The binder covers a patch of a DUF2188 domain-containing protein made up of several strands and the loops beside them. A turn containing proline and asparagine lies within this patch, together with a few aliphatic side chains and several lysine, arginine and glutamate residues.

The target sequence is: MGGKKNQIHVVKNPNGGWSNKKPHAERSLSIHETQQSAINHAIRQAKTQGNTEVIIHSKNGKIRSSSTYTRKNDPRSIRG

The starting binder is an antibody Fv with these heavy and light chains: VH: EVQLQESGPSLVKPSQTLSLTCSVTGDSVTSDHWSWIRKFPGNKLEYMGYIDMQGETDYHPSLKSRISITRDTSKNQYYLQLNSVTTEDTATYYCARGGLEYWGQGTSVTVSS VL: DIVLTQSPATLSVTPGDSVSLSCRASQSINRLLHWYQQKSHESPRLLIKYASKLLSGIPSRFSGSGSGTDFTLSINSVETEDFGMYFCQQALEFISTFGGGTKLEIK

A model of the two together, with the target as the first chain:
């Protein structure tokens, strides 16, 4: 439930588009025109920093999925 | 086409509560963020806050102690309450959908004795 | 707080002139700046998103540029329908802020 790992939320933005945000942050980490672009960016960031949960909200604001990324736990990550 | 219309009193006395309604047609108040924005004399705009798809709210820091945004999904309306108004709250009040492409016509509110 | 400073406050021009309106942010907002037009007795109208993306239905004489802290709205060959207020908005924060506006008026 309340872990201490990093979180990136992918949420619809009240000013348009989709935001990647940390919980309770006033500022977006990044903003994208489509949900898929925001998701892709959040996953790349989560894989880079490790120990990061990506929490995807649907267009109606409900949590649709949640996945945790560590460098060791992502079998599909691009090594580099 | 999405349409928004503000309604409420045009005159409110200091220390009273300003209550405004936004009536929405062509979309659901649960489908996006729904905002209140005001324009002061002198043409300064202020983003007051929003209610989101889940009914959660966030507000401008200077207003948090006296603002409330709520909704009634059965009427497809959302509301602004601003407590303890002063003459500095005199403004034109707009409701707007998230993305800010659709705005109401605006309603002029004067706070005066 | 992110402060947006628009200049000039008033710009008086003759139809057919080309003009540039400035918006400066107190800190970097990347390209997260939107432009609005508001004519007398109307609500604001979104013109440009993300500094330079013109909305569908907005005349091509409008354009936007800039990134970071310095942004420009340009109007090539101003038409009589273009007179009114112009506002910039930063969208880096969910509770956003607007610039103080530029009034475009007929000389």
């Amino acid at each position: 439930m309340g872990g201490k790992k990093n979180q990136i939320h992918v949420v619809k933005n009240p000013n348009g588009g989709w935001s990647n945000k940390k919980p309770h942050a006033e500022r977006s980490l990044s903003i994208h025109e489509t949900q898929q672009s925001a998701i892709n960016h959040a996953i790349r960031q989560a894989k880079t920093q490790g120990n990061t949960e990506v929490i995807i909200h649907s267009k109606n604001g409900k949590i649709r999925s949640s996945s945790t990324y560590t460098r060791k736990n992502d079998p599909r990550s691009i090594r580099g | 086409e999405v349409q928004l219309q503000e309604s409420g009193p045009s005159l409110v006395k200091p220390s009273q509560t300003l209550s405004l309604t936004c009536s929405v047609t062509g979309d659901s108040v649960t489908s996006d963020h729904w905002s209140w924005i005001r324009k002061f004399p002198g043409n300064k705009l202020e983003y007051m806050g929003y209610i989101d798809m889940q009914g959660e709210t966030d507000y401008h820091p200077s207003l948090k102690s006296r603002i409330s945004i709520t909704r009634d999904t059965s009427k497809n309306q959302y509301y602004l309450q601003l407590n303890s108004v002063t003459t500095e709250d005199t403004a034109t009040y707009y409701c707007a959908r998230g993305g800010l492409e659709y705005w109401g016509q605006g309603t002029s509110v004067t706070v005066s004795s | 707080d992110i402060v947006l400073t628009q200049s000039p406050a008033t710009l008086s021009v003759t139809p057919g002139d080309s003009v540039s309106l400035s918006c400066r942010a107190s800190q970097s907002i990347n390209r997260l700046l939107h432009w609005y037009q508001q004519k007398s007795h109307e609500s604001p109208r979104l013109l440009i998103k993300y500094a330079s993306k013109l909305l569908s239905g907005i005349p091509s004489r409008f354009s936007g540029s800039g990134s970071g802290t310095d942004f420009t709205l340009s109007i090539n060959s101003v038409e009589t329908e273009d007179f009114g207020m112009y506002f910039c908005q930063q969208a880096l924060e969910f509770i956003s802020t607007f610039g103080g506006g530029t009034k475009l008026e007929i000389k």

Residues marked heavy or light belong to the binder, and numbering runs sequentially along each chain rather than by an antibody scheme. All structures and outcomes described here are computed, not measured in the laboratory. Each round makes one substitution in the working design, the best design found up to that point.

The first round makes light Glu93→Gln in CDR-L3. The glutamate forms a salt bridge with target Arg27, lies near the like charge of target Glu26, and hydrogen-bonds through its backbone to target Asn15. In silico, the substitution should leave affinity about the same, and it is not kept. Glutamine retains only the backbone bond, so the loss of an attraction and the relief of a repulsion may roughly cancel.

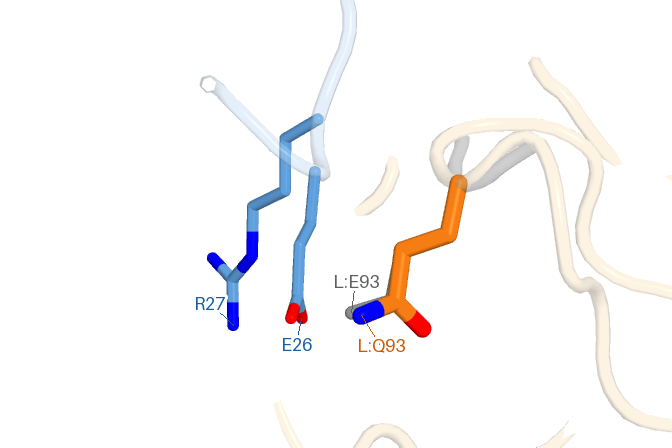
Light Glu93→Gln beside target Glu26 and Arg27, with the old side chain in gray, the new one in orange and target residues in blue. Only one of the repeated predictions is pictured each time, with dashes for its possible hydrogen bonds; the description keeps to bonds found in a majority of the models.

The second round makes heavy Gly99→Ala in CDR-H3, where the glycine shares a main-chain hydrogen bond with target Pro14. The substitution is predicted to weaken binding greatly, and glycine stays. Alanine touches target Asn15, but the bond to Pro14 disappears. Even a methyl group seems enough to prevent the close approach of the two backbones.

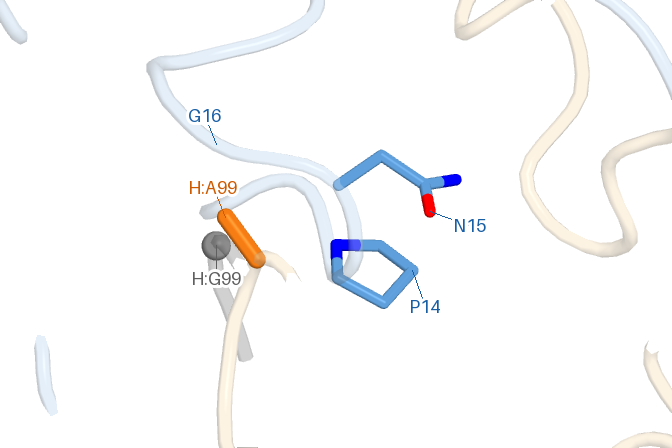
Heavy Gly99→Ala with target Pro14, Asn15 and Gly16.

Light Leu92→Ile follows in CDR-L3. The leucine rests against target Arg27 and pairs its backbone with that of target Ser28. Predicted binding by the variant surpasses that of the working design, and the substitution is carried forward. Isoleucine keeps both contacts and adds a backbone hydrogen bond to target Ser28. Nearby, target Arg27 gains a bond from the backbone of light Ser28, while losing its contact with light Ile2 and its salt bridge with light Glu93. The β-branched side chain may favor a loop shape better suited to main-chain bonding.

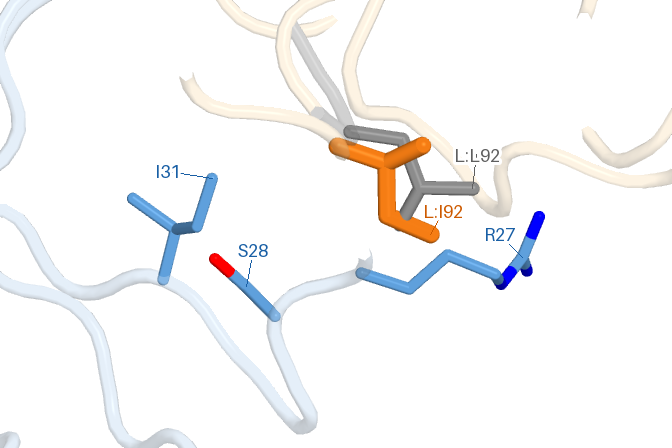
Light Leu92→Ile with target Arg27, Ser28 and Ile31.

The fourth round, heavy Gly99→Glu, returns to the glycine that bonds to the backbone of target Pro14. Computational scoring places the variant far below the working design, and it is set aside. Glutamate contacts target Asn15 and Gly16 and forms a salt bridge with target Lys12, but heavy Asp32 loses its own bridge to that lysine. The Pro14 bond is lost as it is with alanine, which suggests that this position has little room for a side chain.

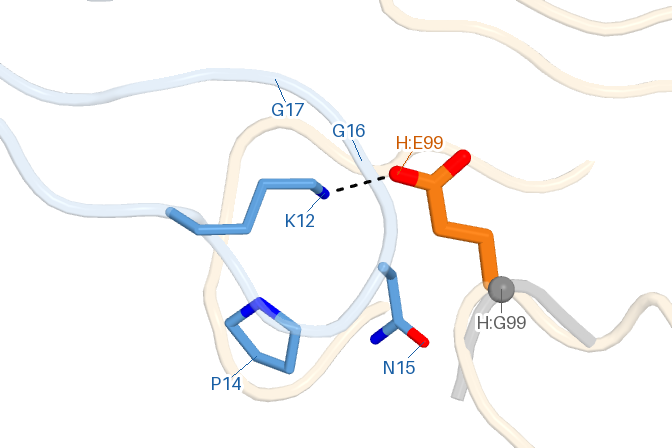
Heavy Gly99→Glu, with the old binder laid onto the new pose, near target Lys12, Pro14, Asn15, Gly16 and Gly17.

Next comes light Leu32→Gly in CDR-L1, where the leucine leans on target Ile31. Compared with the working design, the substitution produces tighter predicted binding and is adopted. Glycine hardly reaches Ile31, but the backbone of light Ala91 now bonds to target Asn13, light Tyr50 meets target His32, and heavy Met53 meets target Lys59. Some polar contacts are lost, including the bridge from heavy Asp32 to target Lys12. Removing bulk may let the Fv settle differently, though the contacts alone do not clearly explain the gain.

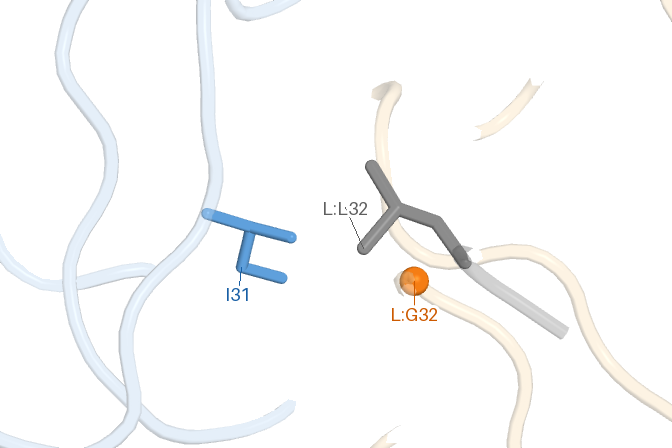
Light Leu32→Gly opposite target Ile31.

The sixth round makes heavy His33→Trp in CDR-H1, whose histidine lies against target Lys12 and Pro14. In silico, the substitution should lower affinity, so it is not kept. Tryptophan touches the same residues and gains no new partner. The contacts leave the decline unexplained, although the larger ring may fit less comfortably.

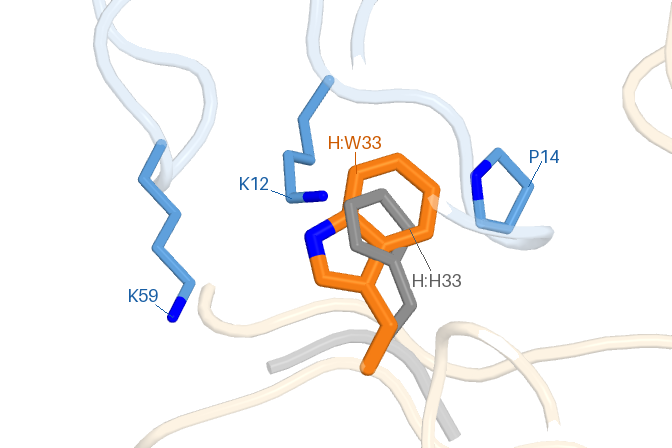
Heavy His33→Trp with target Lys12, Pro14 and Lys59.

Light Gln89→Glu alters a CDR-L3 residue that hydrogen-bonds to target Asn15. The change is expected to weaken binding sharply, and glutamine is retained. Glutamate makes only glancing contact with Asn15, which also loses its bonds to light Ser96 and the backbone of light Phe94. Replacing the amide with a carboxylate removes a hydrogen donor and introduces a charge, probably unsettling the whole network around the asparagine.

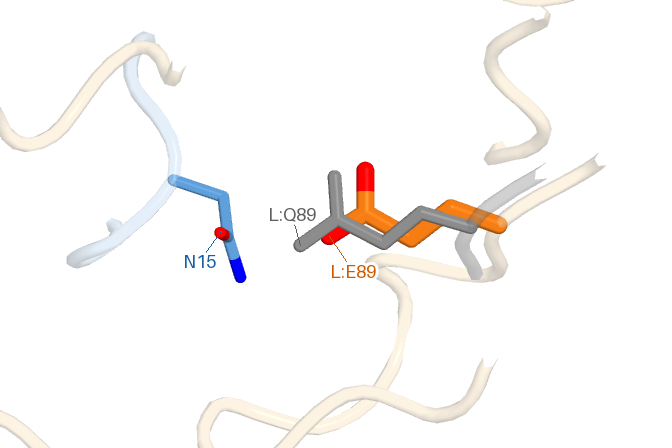
Light Gln89→Glu beside target Asn15.

The eighth round makes heavy Tyr50→Arg in CDR-H2, where the tyrosine sits against target Pro14. Modelled binding by the variant trails that of the working design by a wide margin, and tyrosine stays. Arginine still reaches Pro14, but the bond between that proline and heavy Gly99 is lost. Aromatic faces pair well with proline rings, and a flexible, charged side chain is likely a poorer support.

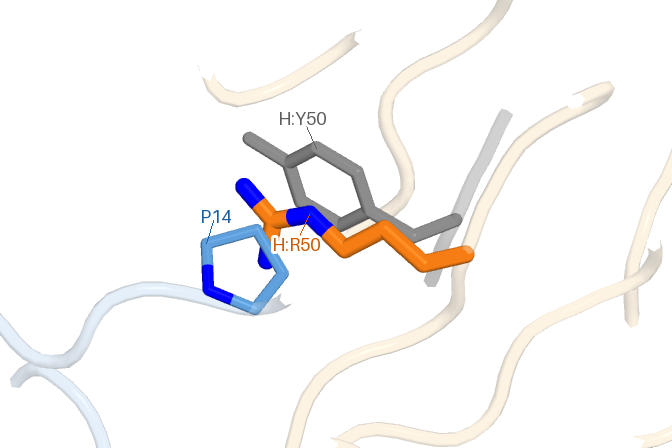
Heavy Tyr50→Arg beside target Pro14.

Light Phe94→Ile changes a CDR-L3 residue whose ring contacts target Val11, Asn13, Pro14, Ser19 and Lys21, and whose backbone bonds to target Asn15. Scoring of the model places it far below the working design, and it is discarded. Of those partners, isoleucine keeps only Pro14 and Lys21. It gains a main-chain bond to target Glu26, while heavy Gly99 loses its bond to Pro14. The smaller, branched side chain apparently cannot cover the surface that the ring spans.

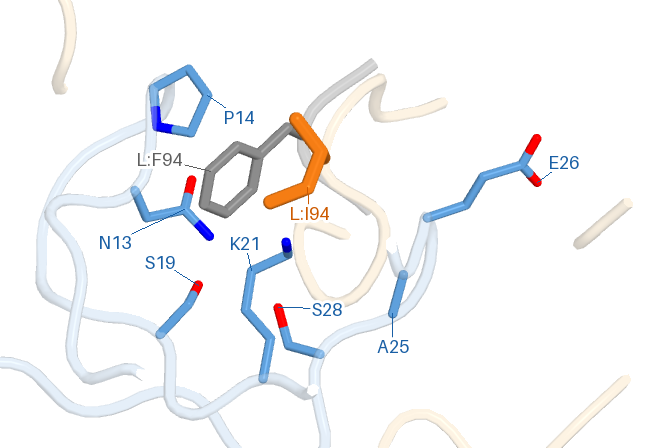
Light Phe94→Ile among target residues including Asn13, Pro14, Ser19, Lys21 and Glu26.

The tenth round makes light Ala91→Asn, also in CDR-L3. The alanine touches target Asn15 and bonds through its backbone to target Asn13. Relative to the working design, the substitution gives looser predicted binding and is not adopted. Asparagine preserves both contacts and adds a hydrogen bond to the backbone of target Gly16, yet heavy Gly99 loses its bond to target Pro14. The extra bulk may nudge the target's turn out of position.

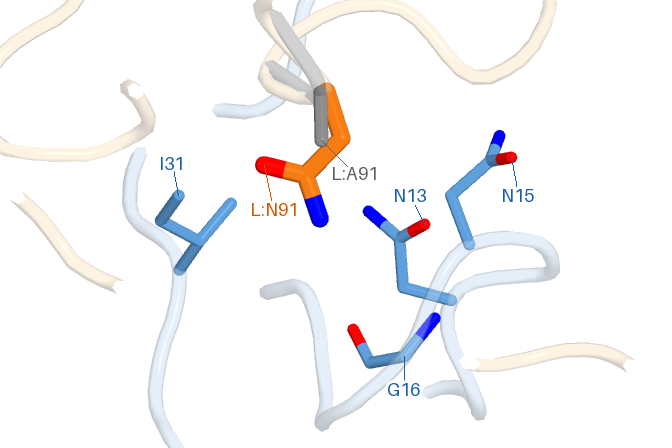
Light Ala91→Asn with target Asn13, Asn15, Gly16 and Ile31.

Light Ser96→Ile replaces a CDR-L3 serine that hydrogen-bonds to target Asn15. In silico, this should lower affinity substantially, and serine remains. Isoleucine presses against Asn15 without bonding to it. Heavy Tyr47 gains a bond to that asparagine, but light Gln89 loses one, and the link from heavy Gly99 to target Pro14 also goes. A bulky hydrocarbon seems ill suited to this close, polar site.

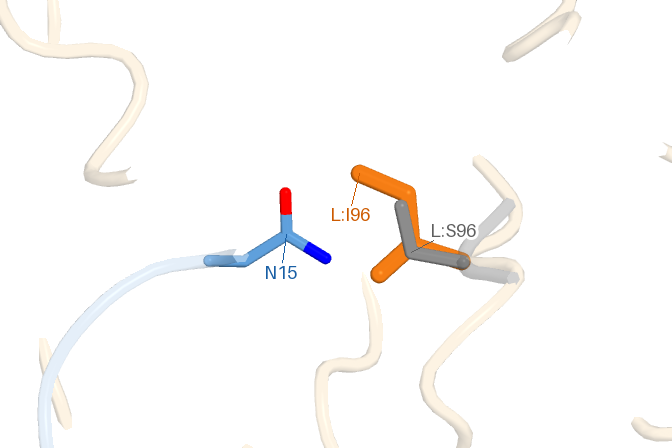
Light Ser96→Ile beside target Asn15.

The twelfth round makes heavy Asp32→Asn in CDR-H1. In the current working design, the aspartate forms a salt bridge with target Lys59. The substitution is predicted to have little effect on binding, and the aspartate stays. Asparagine makes no persistent contact with the target, which implies that this bridge contributes little, perhaps because water competes for both charges.

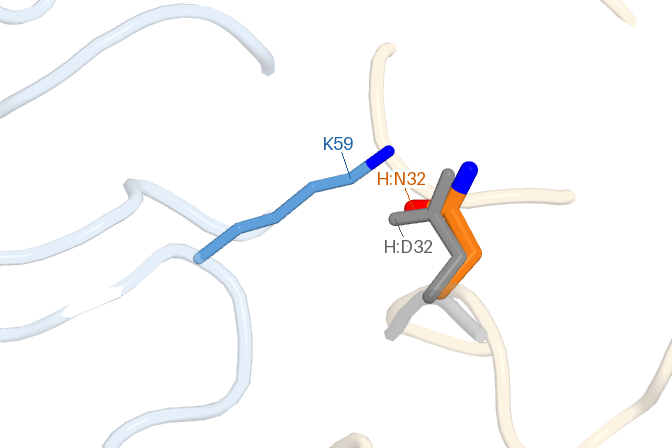
Heavy Asp32→Asn near target Lys59.

Light Phe94→Trp revisits the ring that lies across target Val11, Asn13, Pro14, Ser19 and Lys21. Computed binding by the variant falls short of that of the working design, so phenylalanine is kept. Tryptophan maintains all these contacts and adds a hydrogen bond to target Ser19, but heavy Gly99 again loses its bond to Pro14. The penalty is milder than with isoleucine, suggesting that the site favors an aromatic ring and that phenylalanine is nearer the size it accommodates.

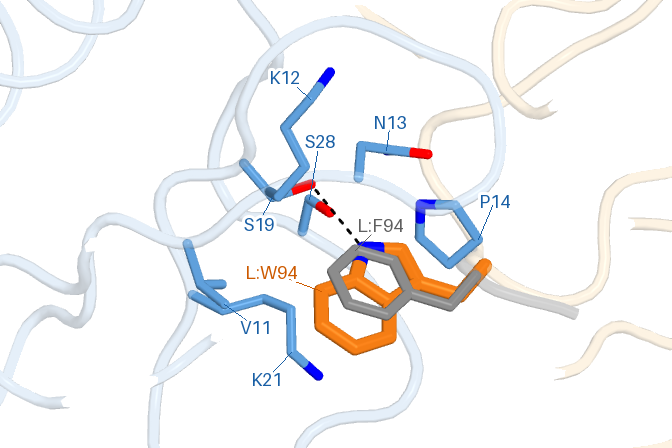
Light Phe94→Trp among target residues including Val11, Asn13, Pro14, Ser19 and Lys21.

The fourteenth round makes light Ser96→Thr, at the serine bonded to target Asn15. Computational scoring ranks it below the working design, and it is dropped. Although threonine has a hydroxyl, it merely touches Asn15. Light Ala91 loses contact with that residue, and heavy Gly99 loses its bond to target Pro14. Taken with the larger penalty for isoleucine, this suggests that a branched side chain crowds the site.

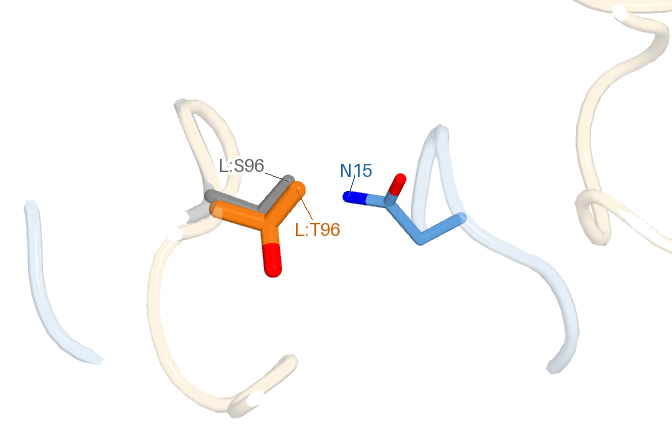
Light Ser96→Thr beside target Asn15.

Heavy His33→Tyr offers another replacement for the histidine lying against target Lys12 and Pro14. Compared with the working design, it produces tighter modelled binding and is carried forward. Tyrosine keeps both contacts, reaches target Asn13 and hydrogen-bonds to the backbone of Lys12. Heavy Asp32 regains its salt bridge with that lysine, while the contacts of heavy Met53 with target Lys59 and light Tyr50 with target His32 lapse. A single ring tipped with a hydroxyl appears to supply a bond that neither histidine nor tryptophan makes here.

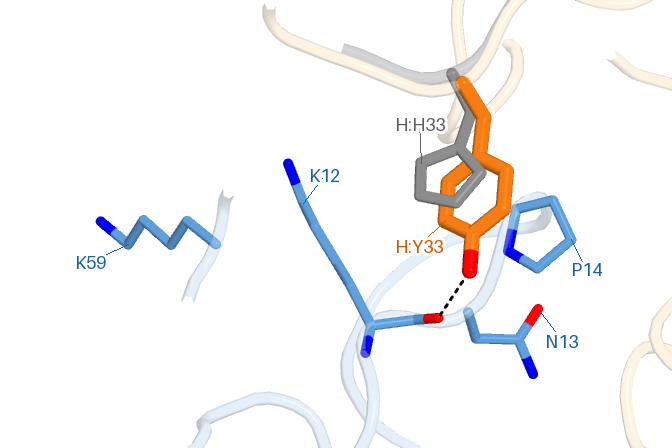
Heavy His33→Tyr with target Lys12, Asn13, Pro14 and Lys59.

The sixteenth round repeats heavy Tyr50→Arg, now with heavy Tyr33 in place, again replacing the ring that meets target Pro14. In silico, the substitution should lower affinity, and it is not kept. Arginine still touches Pro14, and the backbone of light Phe94 gains bonds to target Glu26. However, heavy Asp58 comes near the like charge of that glutamate, and light Ala91 loses contact with target Asn15. A decline in both backgrounds supports a preference for an aromatic ring beside the proline.

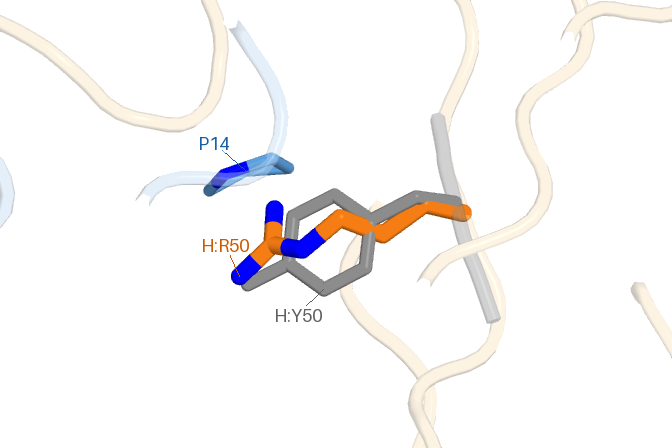
Heavy Tyr50→Arg shown with target Pro14.

The best design overall carries light Leu92→Ile/light Leu32→Gly/heavy His33→Tyr. It is predicted to bind far better than the starting Fv, and its interface is modelled with confidence.

Its sequence is: VH: EVQLQESGPSLVKPSQTLSLTCSVTGDSVTSDYWSWIRKFPGNKLEYMGYIDMQGETDYHPSLKSRISITRDTSKNQYYLQLNSVTTEDTATYYCARGGLEYWGQGTSVTVSS VL: DIVLTQSPATLSVTPGDSVSLSCRASQSINRGLHWYQQKSHESPRLLIKYASKLLSGIPSRFSGSGSGTDFTLSINSVETEDFGMYFCQQAIEFISTFGGGTKLEIK

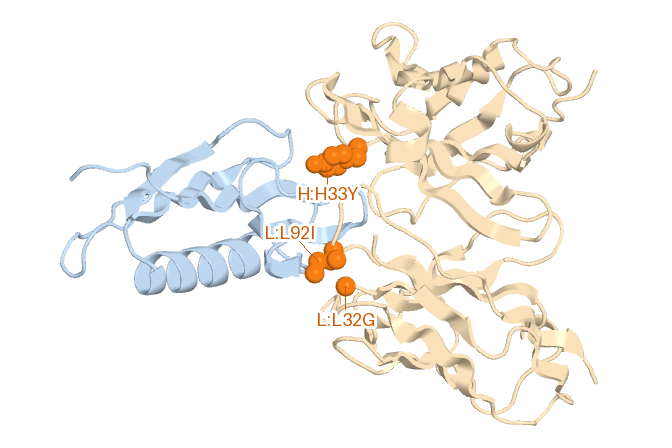
The whole final complex, with the target in pale blue, the binder in pale orange and the side chains that differ from the start as orange spheres.

The predictions favor, above all, a binder that fits closely around the target's Pro14–Asn15 turn. The proline is best served by aromatic rings at heavy Tyr33, heavy Tyr50 and light Phe94, and by heavy Gly99, whose lack of a side chain seems to permit a main-chain bond. The asparagine is best served by neutral partners: an amide at light Gln89, a small hydroxyl at light Ser96 and a methyl at light Ala91. Beside this core, the models prefer isoleucine at light position 92, along target Arg27 and Ser28, and glycine over leucine at light position 32. The salt bridges tested from light Glu93 to target Arg27 and from heavy Asp32 to target Lys59 appear dispensable.

The predictions disfavor a side chain at heavy position 99, a negative charge at light position 89, added bulk at light positions 91 and 96, and tryptophan at heavy position 33 or light position 94. They also disfavor giving up the ring at heavy position 50 or light position 94. Many of these changes cost the bond between heavy Gly99 and target Pro14, and every variant that loses it is predicted to bind less well, whatever contacts it gains in exchange.